The target is an HNH endonuclease from Gammaproteobacteria.

Target sequence: MAAPAPFFSHVDRVLADFAKKDKPTSADFAAIQALGVFYDKLDKYRIAANNMADSALKSEGHNSTRLARHMALAGDCRPSEKCDCHAIISGGHQKAIAARAIMAWLKFRIDDPHNGAWLPRDWEDRRHMPAHLQNAVPHKRIHHDQYFNWLGNRINWITITSADQLVFTLHFIRRSLQQGSVPPAVMPQTGRV

Starting minibinder: MSKKEKEKKEQRKEFEKLMEENKDKLTSDQKDDLEWIFNYLLENVPSDDVMPAFKIILKYFVQ

Structure prediction before any mutation:
């Protein structure tokens, strides 16, 4: 797991330089506005969930670029260019419907960073990863039917009764995928050549 | 096509030129973030400020 990145970042530098100007321009204000809105995106994304109907939460499309951005805004930056951002609960698969209903019930949107996991793209990408990802399940090698069974055993109406339990379980699944600590059927050892 | 639509196309073209000129200084994630920021500026600030504001922001990303 990457350590949280420092977020005293481009906004702080822009604000510091702005404060030194005798005659700031409208473009200076526009830059500050855009950066402020950009770095506030995750909080606004999460707050909006409280006003979304259940049907909207269940049907919201997954966007891998948006999930990756939210991961970075939450302090979990892409560990290398050879990683994919895996959506733990799938946005569109029929076998994920029950988990999506639980997300919607608890007011989690599909691209919340709690639902993300950085995984190497394929087998050959593992060796170029940081140490914590060198045993990870490659994103392309997840056996979908077995993955959804494994997911369903952990995220269901019996096991998840609160937002805290959903978050804990998503983080457990993330760590399991990233450590390669999954049932053998989820990651078959038979590779394609 | 309206005056605003033509102006946005010109600003998009300038944006794409700047991104190409700086591609070796940016990660793929930074390129995506800068595109989001540009689209925000295009839709939310006065037209005369879009490219000057974007250039200010780009400076902090490429250093």
């Amino acid at each position: 797991m990457a350590a949280p990145a420092p977020f005293f970042s481009h906004v702080d530098r822009v604000l510091a330089d702005f404060a030194k100007k005798d005659k700031p321009t409208s473009a200076d204000f526009a830059a500050i506005q855009a950066l402020g809105v950009f770095y506030d995106k995750l909080d606004k994304y999460r707050i909006a969930a409280n006003n979304m109907a259940d049907s909207a939460l269940k049907s919201e499309g997954h966007n891998s670029t948006r999930l990756a951005r939210h991961m970075a805004l939450a302090g979990d930056c892409r560990p290398s260019e050879k990683c994919d951002c895996h959506a733990i609960i799938s946005g569109g698969h029929q076998k994920a419907i029950a988990a999506r209903a639980i997300m919607a019930w608890l007011k989690f949107r599909i691209d919340d960073p709690h639902n993300g996991a950085w995984l190497p793209r394929d087998w050959e990408d593992r060796r170029h990863m940081p140490a914590h990802l060198q045993n990870a399940v490659p994103h392309k090698r997840i056996h979908h039917d077995q993955y959804f069974n494994w997911l369903g055993n952990r995220i269901n109406w019996i096991t998840i009764t609160s937002a805290d339990q959903l978050v804990f379980t998503l983080h457990f699944i993330r760590r399991s995928l990233q450590q390669g600590s999954v049932p053998p059927a989820v990651m078959p050892q038979t590779g394609r050549v | 096509m309206s005056k605003k639509e033509k102006e946005k196309k010109e600003q998009r073209k300038e944006f794409e030129k700047l991104m190409e000129e700086n591609k070796d200084k940016l990660t793929s994630d930074q390129k995506d973030d800068l595109e989001w920021i540009f689209n925000y500026l295009l839709e939310n600030v006065p037209s005369d400020d879009v490219m000057p504001a974007f250039k200010i922001i780009l400076k902090y990303f490429v250093q």

All structures and outcomes here are computed predictions, and none has been measured.

The first candidate combines S28Y+D29Q+A53L+I56V. In binder helix 2, S28 hydrogen-bonds to target E81 and D29 forms a salt bridge with target R78; in helix 3, A53 and I56 lie against the target's A27 and A31. The candidate underperforms the starting baseline by a wide margin in silico. No reliable binding mode emerges, but lost charge pairing and crowding at position 53 are plausible causes.

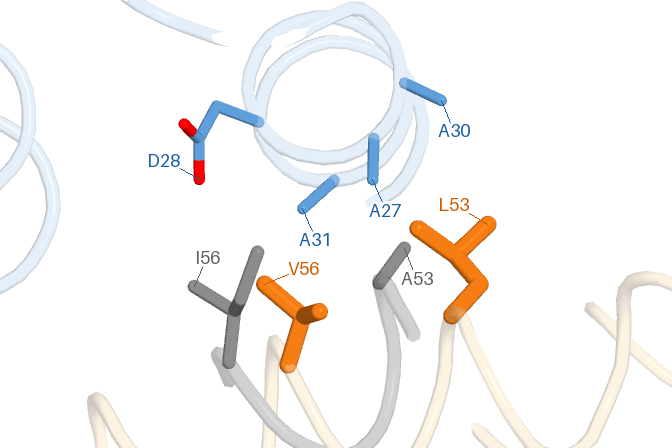
A53L and I56V near target A27, D28, A30 and A31, with old side chains gray, new ones orange and target residues blue. Dashes in these pictures mark polar contacts in a single prediction; the text counts only contacts that most of the models share.

D32Y+I37T+D49H+A53E alters helix 2 contacts with target T65 and R69 (D32) and F38 (I37), along with D49's hydrogen bond to target S26 and A53's alanine contacts. It also underperforms heavily, and its placement is uncertain. Burying a glutamate against alanines may contribute.

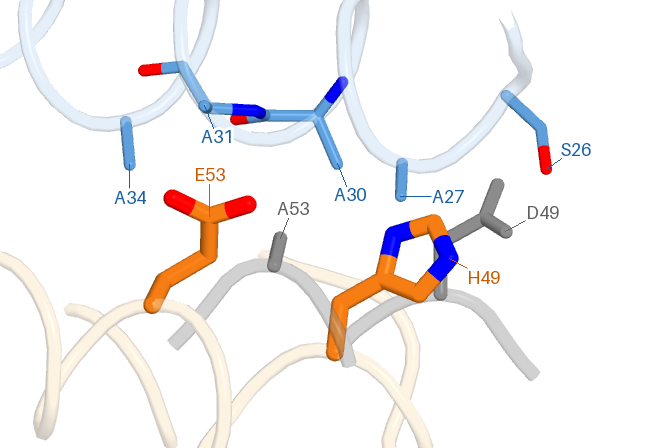
A53E and D49H near target S26, A27, A30, A31 and A34.

A53G+Y60E changes helix 3, where A53 meets the target's alanines and Y60 rests on target R13 and V14 while hydrogen-bonding to D17. This pair outperforms the baseline and replaces it. G53 only grazes the target. E60 forms a salt bridge with target R13 and backbone hydrogen bonds with H10 and R13, though it sits near the like-charged D17. The charge pair, extra room at position 53, or both may explain the gain.

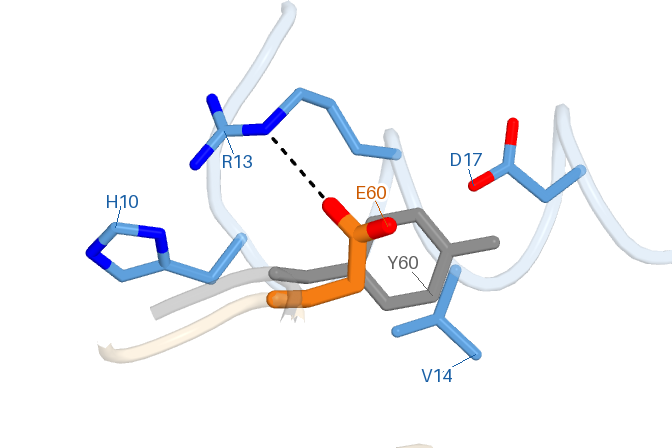
Y60E beside target H10, R13, V14 and D17.

In W36E+I57V, the residues replaced are a helix 2 tryptophan covering target V37, F38 and K41 and a helix 3 isoleucine touching target A31 and L35. The result underperforms in silico and is dropped. E36 forms salt bridges with target K41 and R69 but loses V37, while V57 keeps the isoleucine's partners. The new charge pairs may not repay the lost nonpolar surface in this setting.

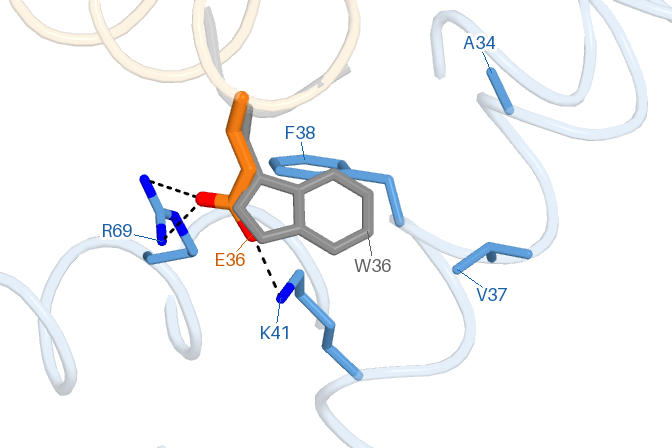
W36E among target A34, V37, F38, K41 and R69.

Y40D+N44A+V45Y+P52V centers on the end of helix 2 and the following loop. Y40 hydrogen-bonds to target Q33 and covers A34 and V37, V45 touches target A30, and N44 and P52 make only glancing contact. The candidate underperforms by a large margin. D40 pairs with target K41, Y45 reaches target Q33 and V52 meets target A27, but these additions probably cannot replace the tyrosine's packing at position 40.

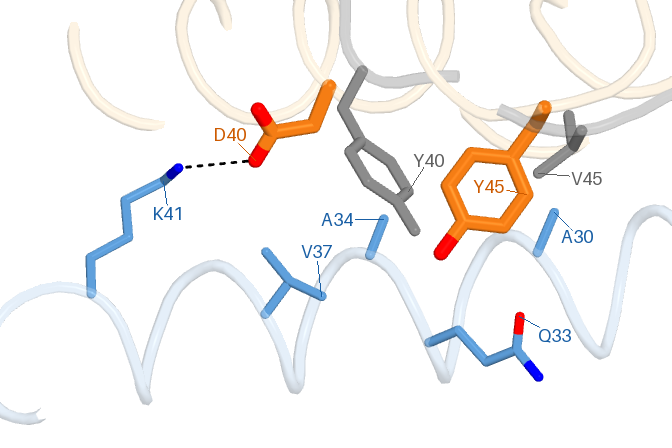
Y40D and V45Y near target A30, Q33, A34, V37 and K41.

D32T+W36A+Y40S+G53F swaps the aromatics flanking target V37, along with D32 and G53, which only brush the target. In silico it underperforms severely, with no dependable docking. Stripping both rings from helix 2 while inserting one against the target's alanines likely spoils the shape match.

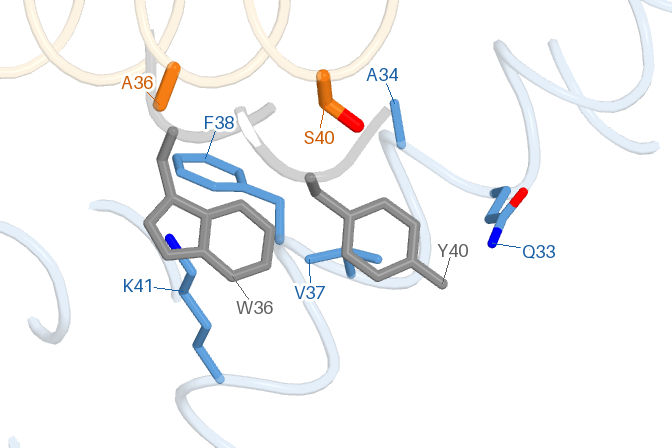
W36A and Y40S facing target Q33, A34, V37, F38 and K41.

Next is T27V+W36E+F61Y. Binder loop residue T27 grazes target E81, W36 covers target V37, F38 and K41, and F61 in helix 3 rests on target H10. The candidate outperforms the baseline, and all three swaps carry forward. V27 packs against target R78 and E81, and E36 again pairs with K41 and R69. Y61 stays on target H10, where E60 trades its backbone hydrogen bonds for a side-chain bond and packing. Because W36E also appeared in a losing pair, the accompanying swaps probably matter.

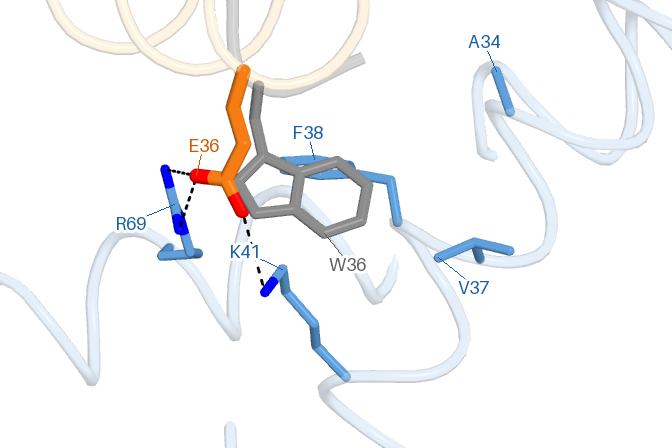
W36E with target A34, V37, F38, K41 and R69.

K9A+D33L+I57V+V62L includes two positions without steady target contact, K9 in helix 1 and V62 in helix 3. D33, in helix 2, touches target F38 and pairs with R69, while I57 meets target A31 and L35. This set outperforms in silico and becomes the baseline. L33 packs between target F38 and L73, V57 keeps its partners, and binder V27, Q30 and Y40 gain contacts with target S80, C77 and F38, respectively. E36 loses target K41 but retains R69, which plausibly frees position 33 to suit its hydrophobic neighbors. No swap is isolated, however.

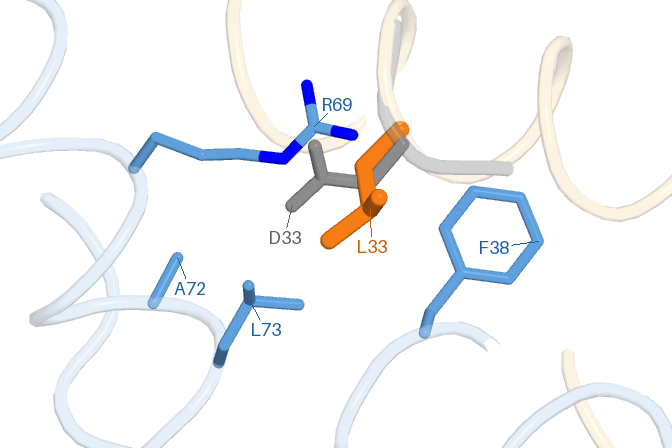
D33L near target F38, R69, A72 and L73.

E36W+G53A+Y61F restores three starting residues where E36 pairs with target R69, G53 skims the target's alanines and Y61 contacts target H10. It underperforms the baseline substantially. W36 touches target F38 without the salt bridge, A53 packs on target A27, A30 and A31, and F61 stays on H10. With D33 already gone, leaving target R69 without an acidic partner is a likely cost; the added alanine contact does not rescue the design.

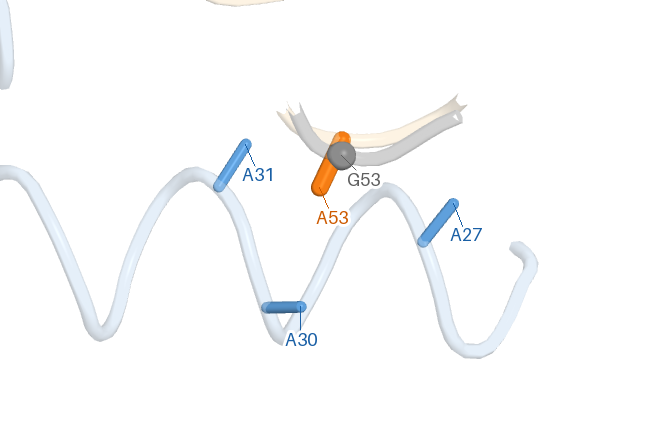
G53A opposite target A27, A30 and A31.

Y40Q+I56K+Y61T replaces Y40 on the target's Q33–F38 stretch, I56 on target A27, D28 and A31, and Y61 on target H10. The combination underperforms sharply. Q40 retains only target V37. K56 gains a salt bridge with target D28 but approaches the like-charged K21, and both T61 and E60 lose most or all contact with target H10. Polar side chains seem poor substitutes for this packing.

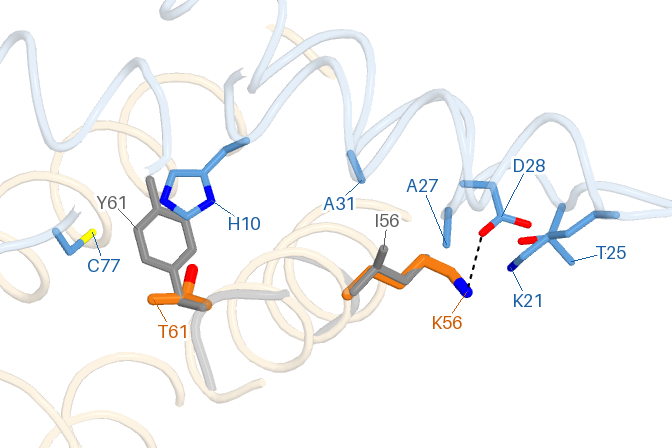
I56K and Y61T with target H10, K21, T25, A27, D28, A31 and C77.

D29G+I56L+Y61D acts on D29's salt bridge with target R78, I56's packing around target A31 and Y61's contact with target H10. A large underperformance follows, and the binder's position cannot be predicted with confidence. Weakening both ends of the interface together is a possible cause.

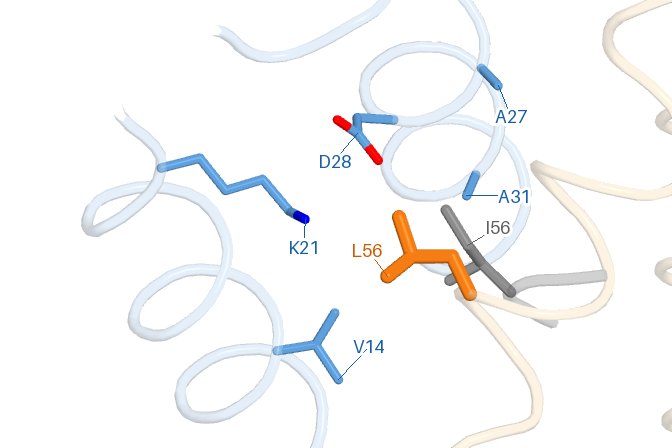
I56L near target V14, K21, A27, D28 and A31.

In D29H+L33M+P52D+E60V, the outgoing D29 and E60 pair with target R78 and R13, L33 contacts target F38 and L73, and P52 grazes target A27. The candidate underperforms by a wide margin. H29 packs on target A68, R78 and W118, M33 moves off F38 toward A72, and V60 still touches target H10, R13 and V14. Both salt bridges and the hydrogen bond to H10 disappear, suggesting that packing alone is insufficient here.

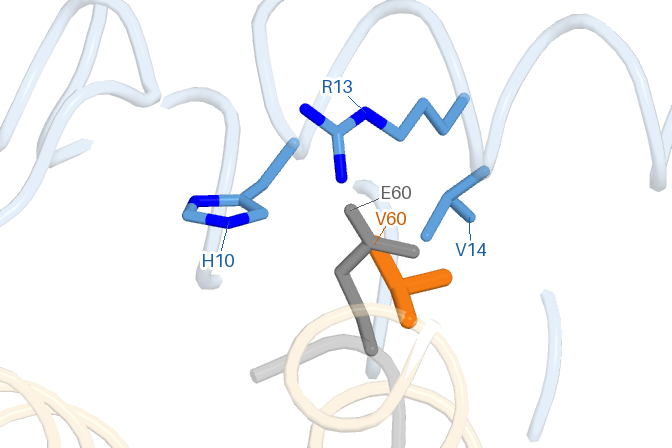
E60V beside target H10, R13 and V14.

D29E+L33K+N44F changes helix 2 at D29's bridge to target R78, L33's site on target F38 and L73, and N44's slight contact with target Q33. It underperforms heavily in silico. The binder shifts: E29 meets target L73 instead of R78, K33 lies against target F38 and D40, and V27 leaves the target loop. F44 finds no steady partner. A longer acid at 29 or a positive charge near target R69 could drive the displacement.

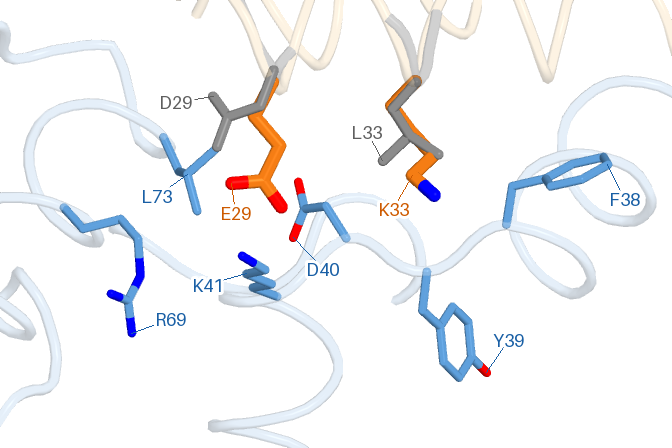
L33K and D29E near target F38, Y39, D40, K41, R69 and L73, with the old binder laid onto the new pose.

V27S+D49K+V57L involves V27 on target R78, S80 and E81, D49's hydrogen bond to target S26, and V57 on target A31 and L35. This candidate, too, underperforms greatly. S27 only brushes the loop, K49 touches S26 without the hydrogen bond, and L57 keeps the same partners. E60 also loses its bond to target H10. Looser attachment at the edges may be responsible.

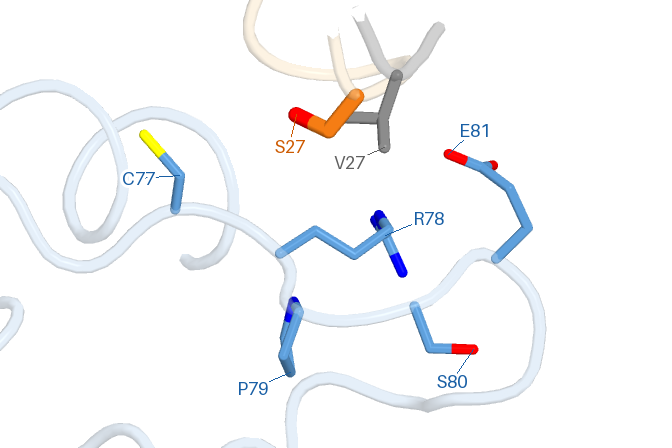
V27S against the target loop of C77, R78, P79, S80 and E81.

Q30F+Y40L modifies helix 2 where Q30 touches target C77 and Y40 spans target Q33, A34, V37 and F38. It underperforms the baseline by a large margin. F30 stays on C77, but L40 loses target Q33 and A34, and L33 slips off target L73. Leucine probably lacks the tyrosine's reach as well as its hydroxyl, although F30 may share the blame.

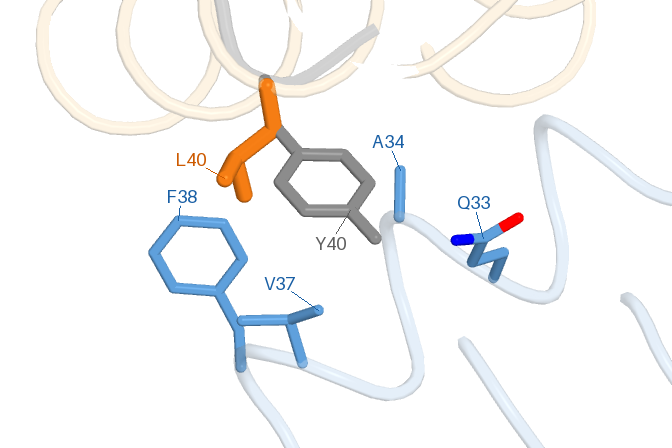
Y40L facing target Q33, A34, V37 and F38.

The best design carries K9A+T27V+D33L+W36E+A53G+I57V+Y60E+F61Y+V62L. It far outperforms the start in silico, and its interface is predicted with confidence.

Final sequence: MSKKEKEKAEQRKEFEKLMEENKDKLVSDQKDLLEEIFNYLLENVPSDDVMPGFKIVLKEYLQ

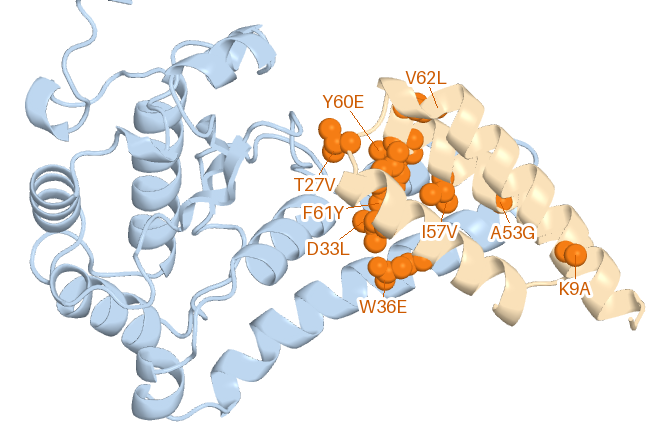
The final complex, with the target pale blue, the binder pale orange and side chains that differ from the start as orange spheres.

The predictions favor a nonpolar center bordered by acidic side chains. Binder L33, I37, Y40, L41, V45, I56 and V57 cover the target's A27–F38 helical face and nearby L73, with tyrosine preferred at 40 for both packing and its hydrogen bond to target Q33. Binder D29, E36 and E60 pair with target R78, R69 and R13, respectively. At the edges, binder V27 and S28 hold the target loop around E81, D49 hydrogen-bonds to target S26, and aromatic Y61 rests on target H10.

The predictions also favor keeping binder position 53 very small, with glycine in the best design. Changes to avoid include bulk or charge there, lysine at 33 or 56, replacing D29 or Y40, and leaving the target's arginines unpaired. Because every candidate combines swaps, these preferences are inferences from patterns rather than isolated effects.